# Mutating a helical minibinder against PhoB

The target was PhoB from Gammaproteobacteria, possibly a single domain of it: MGPTEFKMLHFFMTHQEGVYSREQLLNNVWGTNVYVEDRTVDVHIRRLRKALEDAGHDKLIQTVRGAGYRFSTKA

The starting design was an 81-residue minibinder: MSEEEKQAIKDIKLMANAFKEIVRDDAKKGKKKSSFKNLKKLVKEMYEYMKDELKKKGMKNAMKVLEEEFDKVFKKIEKYL

Structure prediction before any mutation:
Amino acid sequence: MGPTEFKMLHFFMTHQEGVYSREQLLNNVWGTNVYVEDRTVDVHIRRLRKALEDAGHDKLIQTVRGAGYRFSTKA
Amino acid sequence: MSEEEKQAIKDIKLMANAFKEIVRDDAKKGKKKSSFKNLKKLVKEMYEYMKDELKKKGMKNAMKVLEEEFDKVFKKIEKYL
Repeated sequence: MGPTEFKMLHFFMTHQEGVYSREQLLNNVWGTNVYVEDRTVDVHIRRLRKALEDAGHDKLIQTVRGAGYRFSTKA
Repeated sequence: MSEEEKQAIKDIKLMANAFKEIVRDDAKKGKKKSSFKNLKKLVKEMYEYMKDELKKKGMKNAMKVLEEEFDKVFKKIEKYL
């Protein structure tokens, strides 16, 4: 995992159960002053899920259709 | 202590508690030793990332809390290795 995936995981684990849109993730992980496309969020979500899969925990990051992504240990 | 450091300490405790919950749930599910080895690796990488970030910010109190809280997580994982 790279620095962005660690920052994303840190955000999710400190904001458990909340559903965050791509735009909200951009603002919280990359910051409001960074010009990054929405599809970049999806790339880093995939990388984070892949890294979590190696530990058996890819399901911790859930896609909520039409709304965004959520971290939950209660899956 | 600054408000930023107080927030960092709160975040550390949330992270450590989440990892302890994950270890407990994996143990209930009868996960294999290899799963706990991979989980330990993930937790260690997250610990090193957070430690490095706190060091850059000079947050000495938060660094101490990080070490203490994550030591509890590592000890819990070690029970299954």

The binder met PhoB with its first two helices. One part of the target site was a helical stretch carrying Phe6, Lys7, His10, Met13 and Thr14. Another included Asp54, Ala55 and His57, with the loop residues Met1 and Thr73 also within the binder's reach. All structures and binding outcomes described here were computed, and none was measured.

## S35Y/L39Q/M50Q

All three mutations lay in binder helix 2. Ser35 grazed target Ala55, Leu39 grazed target Ala55 and His57, and Met50 rested against target His10.

The variant was expected to be a weaker binder than the starting design, which remained the running best. Tyr35 lay against target Ala55 and Gly56, and both glutamines kept their predecessors' contacts. However, binder Asp11 lost target His10, while binder Leu14 and Met15 lost target Thr14. This loosening of helix 1 may have outweighed the new packing.

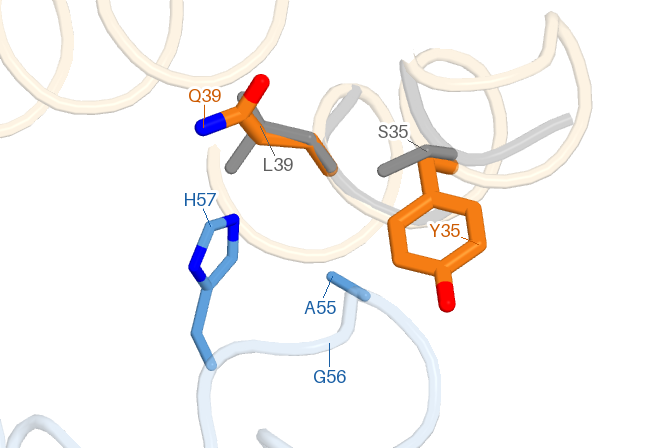
S35Y and L39Q beside target Ala55, Gly56 and His57, with old side chains in gray, new ones in orange and target residues in blue. These views use one predicted model apiece and draw its polar contacts as dashes; the text follows the consensus of the predictions, so the two can differ.

## S35L

Binder Ser35, at the edge of contact with target Ala55, became leucine.

The result was expected to be a stronger binder and became the running best. Leu35 settled against target Ala55, as did binder Leu39, a helical turn away. Alanine offers a small nonpolar surface, which the leucines probably covered better than a short, polar serine could.

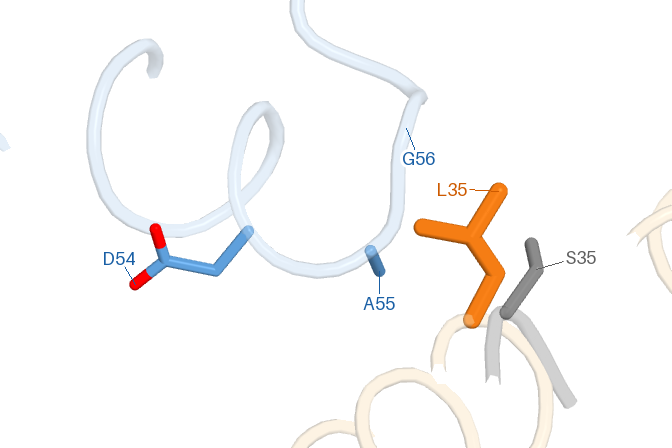
S35L near target Asp54, Ala55 and Gly56.

## E21F/L35R/E45Q

In helix 1, binder Glu21 hydrogen-bonded to target Thr73. In helix 2, Leu35 covered target Ala55 and Glu45 leaned on target Phe6.

Replacing all three gave what was expected to be a much weaker binder, and it was dropped. Phe21 touched Thr73 without a hydrogen bond, and Gln45 stayed on Phe6. Arg35 hydrogen-bonded to the backbone of target Ala55 and Gly56, but neither it nor binder Leu39 packed against Ala55. Exposed hydrogen bonds compete with water, so they may have been poor compensation.

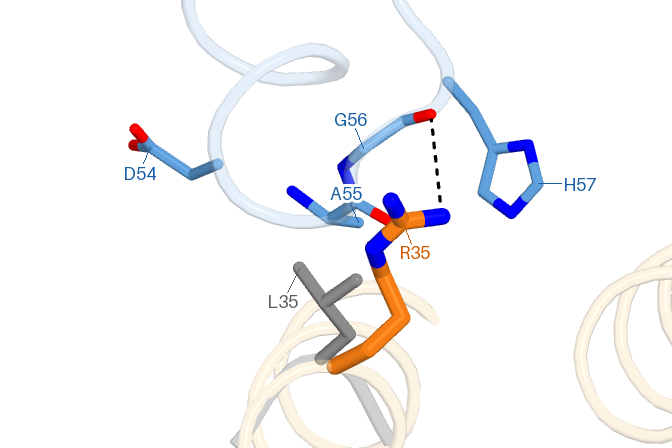
L35R with target Asp54, Ala55, Gly56 and His57.

## L42R

Binder Leu42, in helix 2, touched target Met1 before being changed to arginine.

This variant was expected to be a far weaker binder and was not kept. Arg42 formed a salt bridge with target Asp54 and a hydrogen bond to the backbone of target Ala51. The binder also shifted, separating its Met46, Tyr49 and Met50 from target Leu9, Lys7 and His10, respectively. Accommodating the charge apparently cost packing farther along the helix.

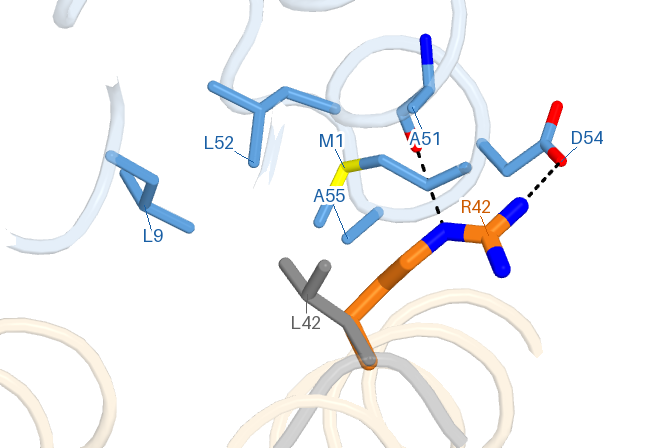
L42R among target Met1, Leu9, Ala51, Leu52 and Asp54.

## L14Q

Glutamine replaced Leu14 of binder helix 1, which only brushed target Met13, Thr14 and Gln16 in the running best.

Expected binding was about the same, so leucine stayed. Gln14 rested against target Thr14, but this probably peripheral contact brought no evident benefit.

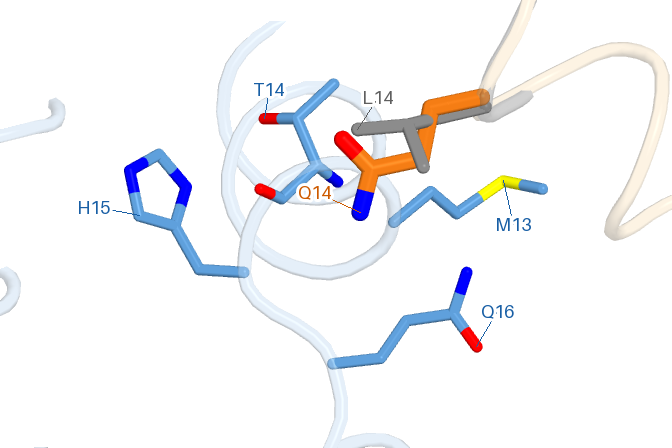
L14Q beside target Met13, Thr14, His15 and Gln16.

## D26E/L42F

Asp26 of binder helix 1, hydrogen-bonded to target His57, was lengthened to glutamate. Binder Leu42, next to target Met1, became phenylalanine.

The pair was expected to make a much weaker binder and was discarded. The variant could not be placed reliably on PhoB, leaving no contacts to interpret. A misplaced carboxylate or a crowded ring could have been responsible.

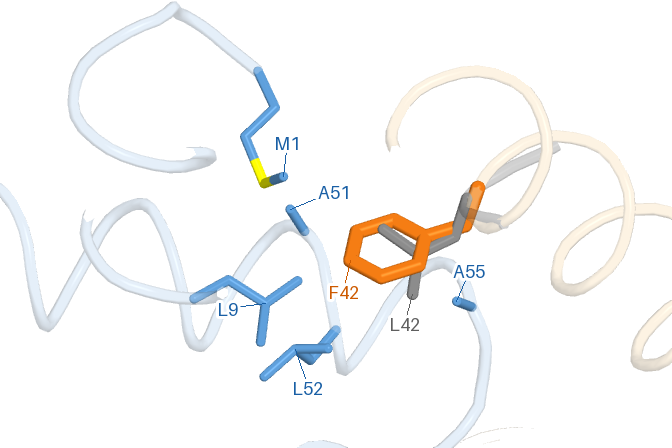
L42F with target Met1, Leu9, Ala51, Leu52 and Ala55.

## M15I/M46F

Two binder methionines changed. Met15 in helix 1 lay across target His10, Met13 and Thr14, while Met46 in helix 2 touched target Leu9 and His10.

A stronger binder was expected, and both mutations were carried forward. Ile15 kept the same partners, while Phe46 spanned target Phe6, Leu9, His10 and Met13. The ring plausibly filled this largely nonpolar patch better, and both replacements are less flexible than methionine. Neither was tried alone, so the credit belonged to the pair.

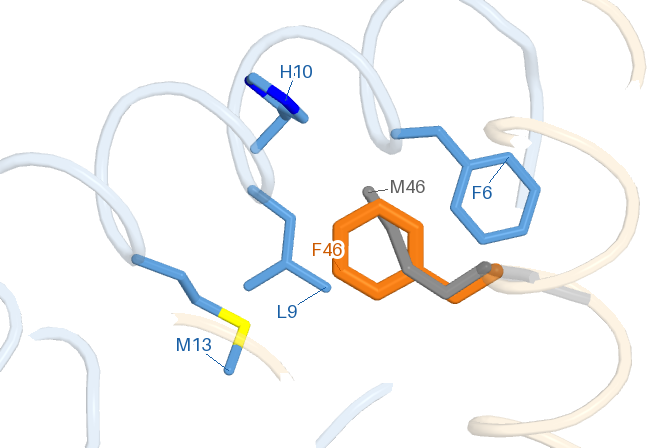
M46F against target Phe6, Leu9, His10 and Met13.

## L14I

Binder Leu14, still skimming target Met13, Thr14 and Gln16, was exchanged for its isomer isoleucine.

The variant was expected to be a comparable binder, and the running best stood. Ile14 made the same faint contacts, again suggesting that little depended on this side chain.

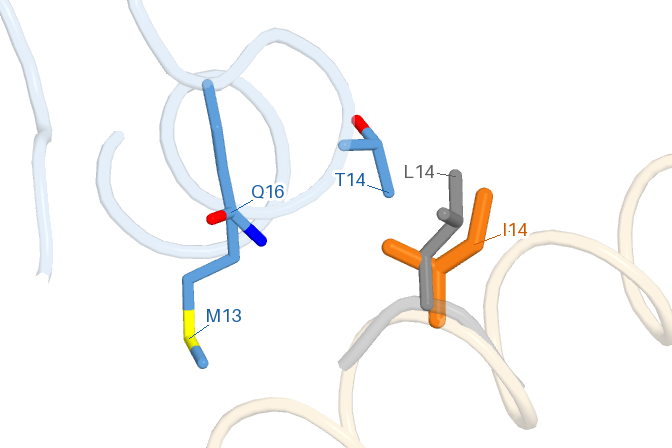
L14I near target Met13, Thr14 and Gln16.

## E78K/L81A

Glu78 in binder helix 3 and Leu81 at the chain's end had no lasting contact with PhoB.

Reversing the charge of one and trimming the other left expected binding essentially unchanged, and neither mutation was kept. Lys78 and Ala81 also stayed clear of the target, which probably explained the indifference.

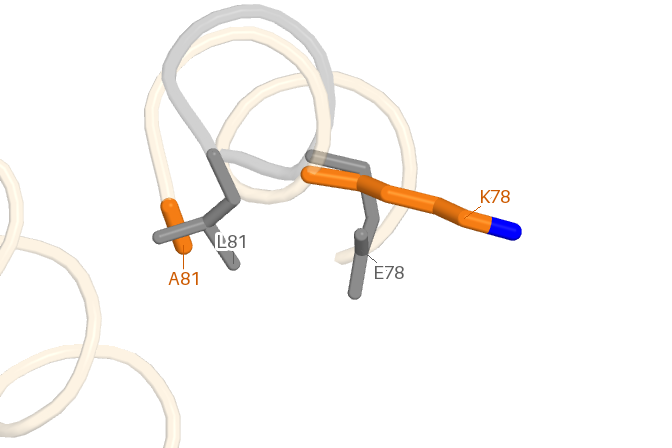
E78K and L81A, with no target residue close enough to draw.

## E21K/I22A/L39T

Binder Glu21 hydrogen-bonded to target Thr73, and its neighbor Ile22 nestled among target His57, Leu60 and Thr73. Binder Leu39 lay on target Ala55.

Expected to be a far weaker binder, this variant was set aside. Lys21 and Thr39 hydrogen-bonded to the target backbone at Thr73 and Ala55, respectively, and binder Leu42 reached target Leu52. Ala22, however, retained only target His57. Lost nonpolar bulk at position 22 was a plausible cause, although the other mutations may have contributed.

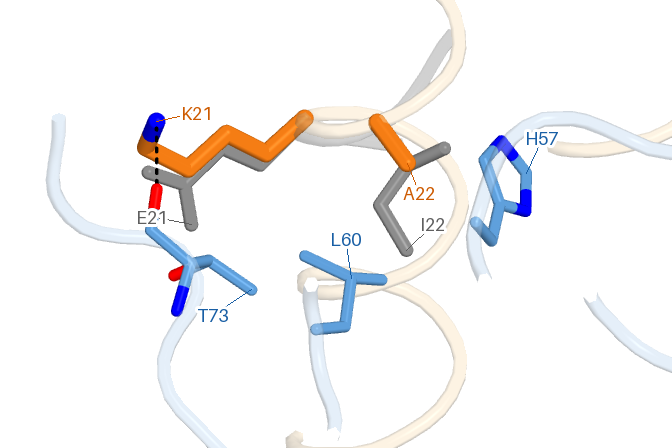
I22A and E21K beside target His57, Leu60 and Thr73.

## D11N/I15Y/L42E

In binder helix 1, Asp11 touched target His10 and Thr14, and Ile15 touched those residues and target Met13. Binder Leu42 contacted target Met1.

The combination was expected to be a much weaker binder and went no further. No dependable bound arrangement emerged, so contacts could not explain the result. Tyrosine may have been too large at position 15, or glutamate too costly to strip of water at position 42.

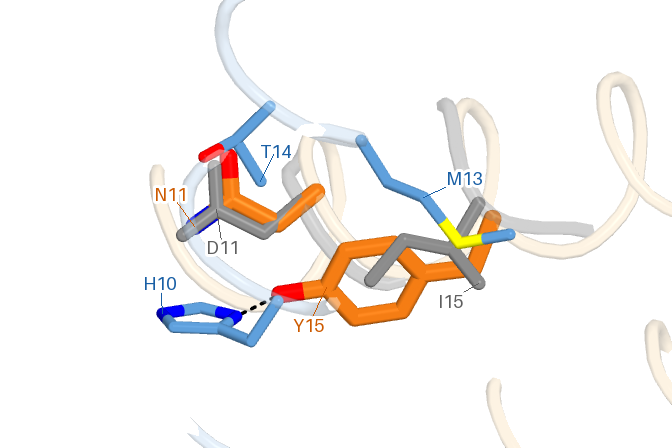
I15Y and D11N with target His10, Met13 and Thr14.

## L42W

Tryptophan, the largest side chain, replaced binder Leu42 beside target Met1.

The expectation was a weaker binder, so leucine remained. Trp42 reached target Leu9, Leu52, Ala55, His57 and Leu60, but binder Ile22 lost Leu60 and binder Leu39 lost Ala55. The bulky ring seemed to gain its contacts by displacing neighbors that already fitted.

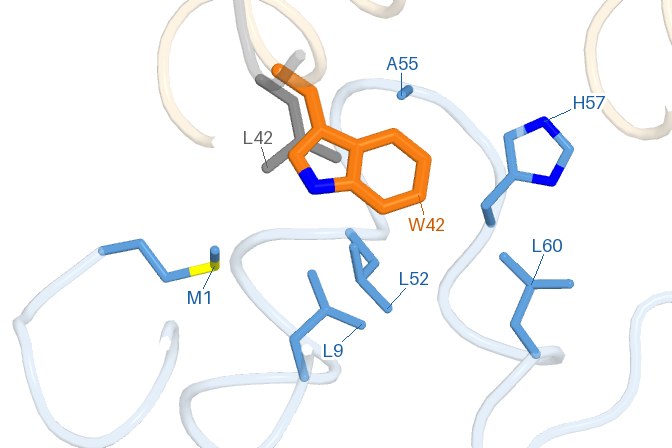
L42W among target Met1, Leu9, Leu52, Ala55, His57 and Leu60.

## L39Y/F46Y

Tyrosines replaced binder Leu39, on target Ala55, and binder Phe46, on target Phe6, Leu9, His10 and Met13.

This design was expected to be a far weaker binder and was dropped. Tyr46 hydrogen-bonded to His10 but lost Leu9 and Met13, while Tyr39 lay against target Ala55 and His57. Binder Lys31 gained a hydrogen bond to the target backbone at Gly56, but binder Glu21 lost its bond to target Thr73 and binder Leu35 left Ala55. The hydroxyl at position 46 may have drawn the ring off its nonpolar patch, though crowding at position 39 was also possible.

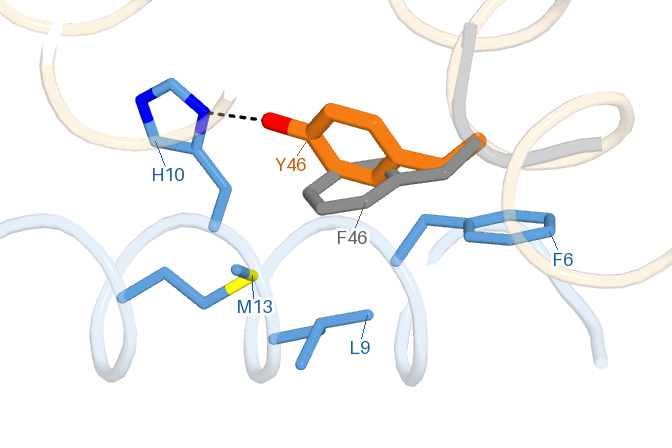
F46Y beside target Phe6, Leu9, His10 and Met13.

## A18H

Ala18 of binder helix 1, which scarcely reached target Met13, Gln16 and Thr73, became histidine.

The mutation was expected to yield a weaker binder and was not retained. His18 touched Met13 and hydrogen-bonded to Gln16, and binder Leu14 met target Thr14. Against that, binder Glu21 lost its bond to target Thr73 and binder Ile22 lost target Leu60. The ring may have propped the next helical turn away from PhoB.

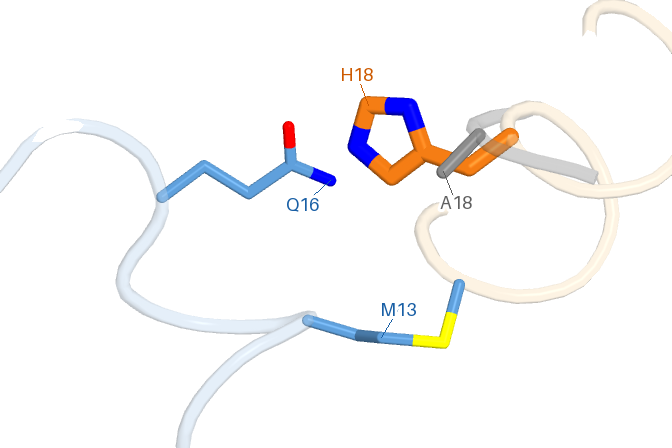
A18H next to target Met13 and Gln16.

## E45V

Binder Glu45, which leaned on target Phe6, was changed to valine.

Neither a stronger nor a weaker binder was expected, and glutamate stayed. Val45 also touched Phe6, suggesting that this contact relied on side-chain carbons more than on charge.

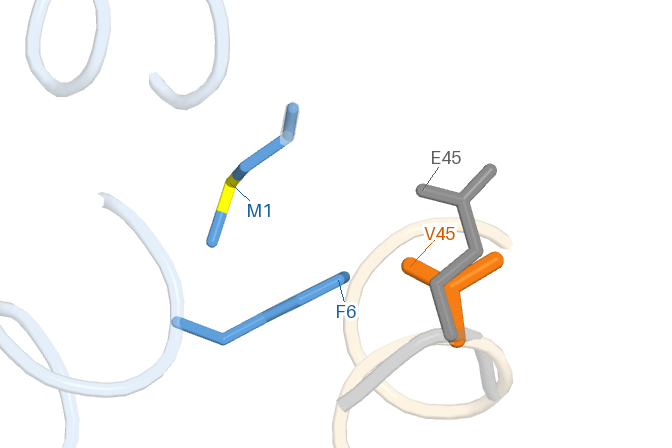
E45V near target Met1 and Phe6.

## A18T/L42I/K57A

Binder Ala18 sat loosely by target Met13, Gln16 and Thr73, and binder Leu42 touched target Met1. Lys57, farther along binder helix 2, had no persistent target partner.

Together the mutations were expected to give a stronger binder, which became the running best. Thr18 packed against target Met13 and Phe71 and hydrogen-bonded to target Gln16. Ile42 rested on target Leu52, while binder Ala57 remained outside the interface. Binder Tyr49 gained target Pro3, although binder Asp11 lost target His10 and binder Glu21 lost its bond to target Thr73. A closer fit with little added bulk at positions 18 and 42 was the likely reason, but no mutation was isolated.

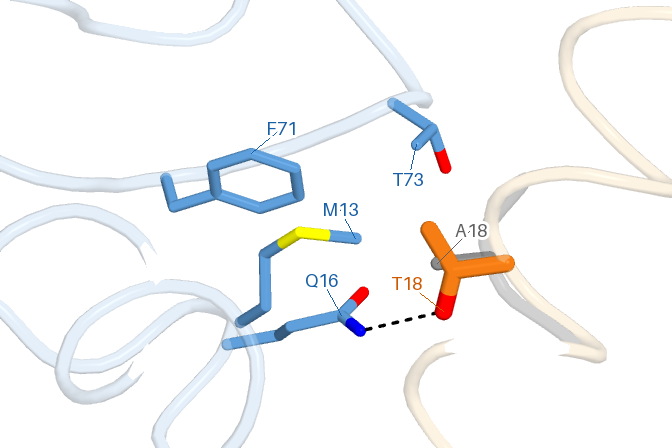
A18T among target Met13, Gln16, Phe71 and Thr73.

## T18Y

Tyrosine replaced binder Thr18, which touched target Met13 and Phe71 and hydrogen-bonded to target Gln16.

A much weaker binder was expected, so threonine stayed. Tyr18 kept the hydrogen bond and reached target Thr73 but gave up Met13 and Phe71, while binder Ile22 lost target Leu60 and Thr73. As with histidine, a ring here appeared to interfere with Ile22, and bonding to Gln16 did not make up for it.

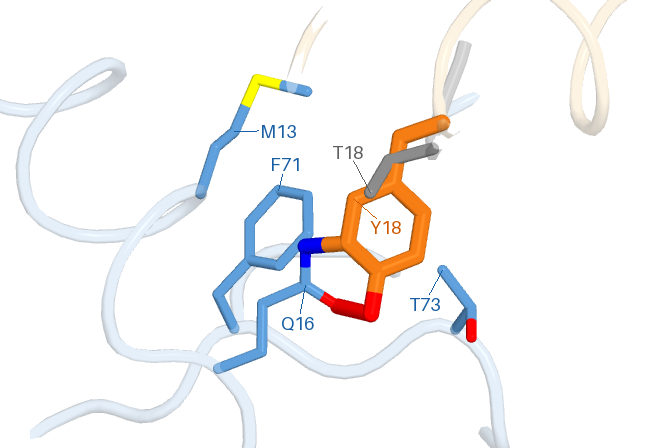
T18Y with target Met13, Gln16, Phe71 and Thr73.

## I42V/F46L

Two side chains of binder helix 2 were made smaller: Ile42, on target Leu52, and Phe46, on target Phe6, Leu9, His10 and Met13.

The variant was expected to be a weaker binder, and the running best held. Val42 only skimmed the target, and Leu46 no longer reached Met13. Binder Lys31 and Leu35 picked up target Gly56, and binder Tyr49 traded target Pro3 for His10. These adjustments probably could not offset an underfilled center.

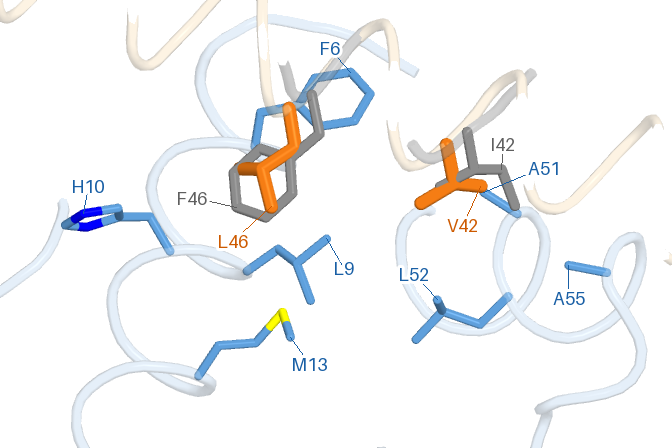
F46L and I42V among target Phe6, Leu9, His10, Met13 and Leu52.

## L14F/D26L/E45M

Binder Leu14 brushed target Met13, Thr14 and Gln16. Binder Asp26 rested against and hydrogen-bonded to target His57, and binder Glu45 touched target Phe6.

With all three replaced, the design was expected to be a far weaker binder and was discarded. Its placement was too uncertain to assign contacts. Positions 14 and 45 had tolerated other substitutions, so suspicion fell on Leu26, whose side chain cannot hydrogen-bond, though its effect was not separated.

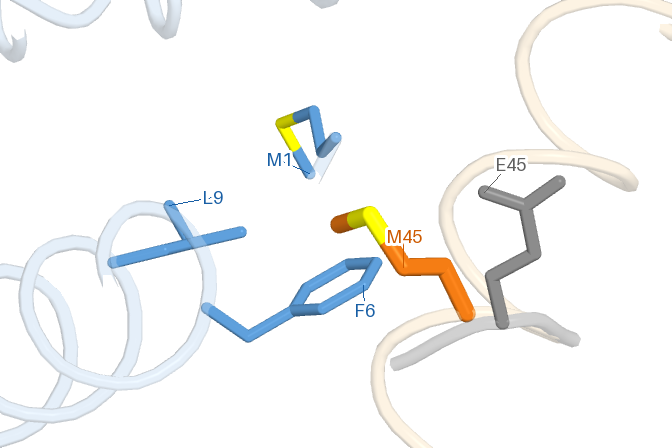
E45M near target Met1, Phe6 and Leu9, with the variant laid onto the earlier design's pose.

## The final design and what PhoB wants from a binder

The overall best carried M15I/A18T/S35L/L42I/M46F/K57A. It was expected to be a much stronger binder than the starting design, and its interface was predicted with confidence.

Its sequence was: MSEEEKQAIKDIKLIANTFKEIVRDDAKKGKKKSLFKNLKKIVKEFYEYMKDELKKAGMKNAMKVLEEEFDKVFKKIEKYL

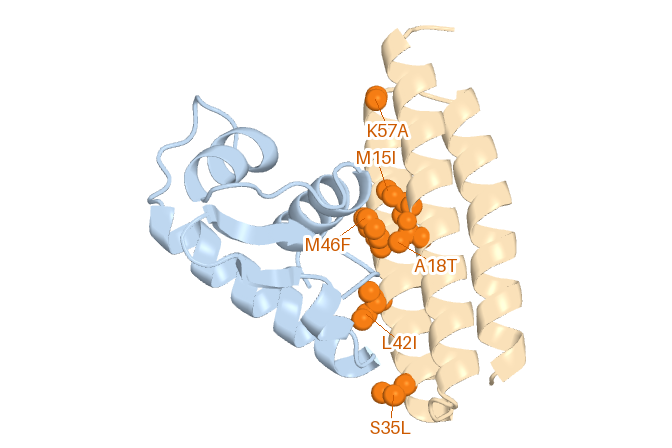
The whole final complex, with the target in pale blue, the binder in pale orange and side chains that differ from the start as orange spheres.

The predictions favored a closely fitted, nonpolar center. On binder helix 2, this meant phenylalanine at position 46 across target Phe6, Leu9, His10 and Met13, and a medium-sized aliphatic residue at 42 against target Leu52. Leucines at binder positions 35 and 39 covered target Ala55. On helix 1, isoleucine suited position 15, over target His10, Met13 and Thr14, and position 22, against target His57, Leu60 and Thr73. Among the gains, only S35L was isolated, so the other preferences were less certain.

Around that center, the favored polar residues were compact: binder Thr18 bonding to target Gln16, and binder Asp26 to target His57. Both variants that altered Asp26 lost a reliable placement, though each carried other mutations. Binder Asn38, Tyr49 and Phe19 also contacted PhoB but were never varied. Positions 14 and 45 tolerated the single substitutions tried, and the distant positions 78 and 81 tolerated a joint change.

The predictions disfavored rings at binder position 18 and charge or great bulk at 42. They also went against combinations that shrank positions 22, 42 or 46, or added a hydroxyl to the ring at 46. New hydrogen bonds and salt bridges generally did not improve predicted binding when they came at the expense of central packing.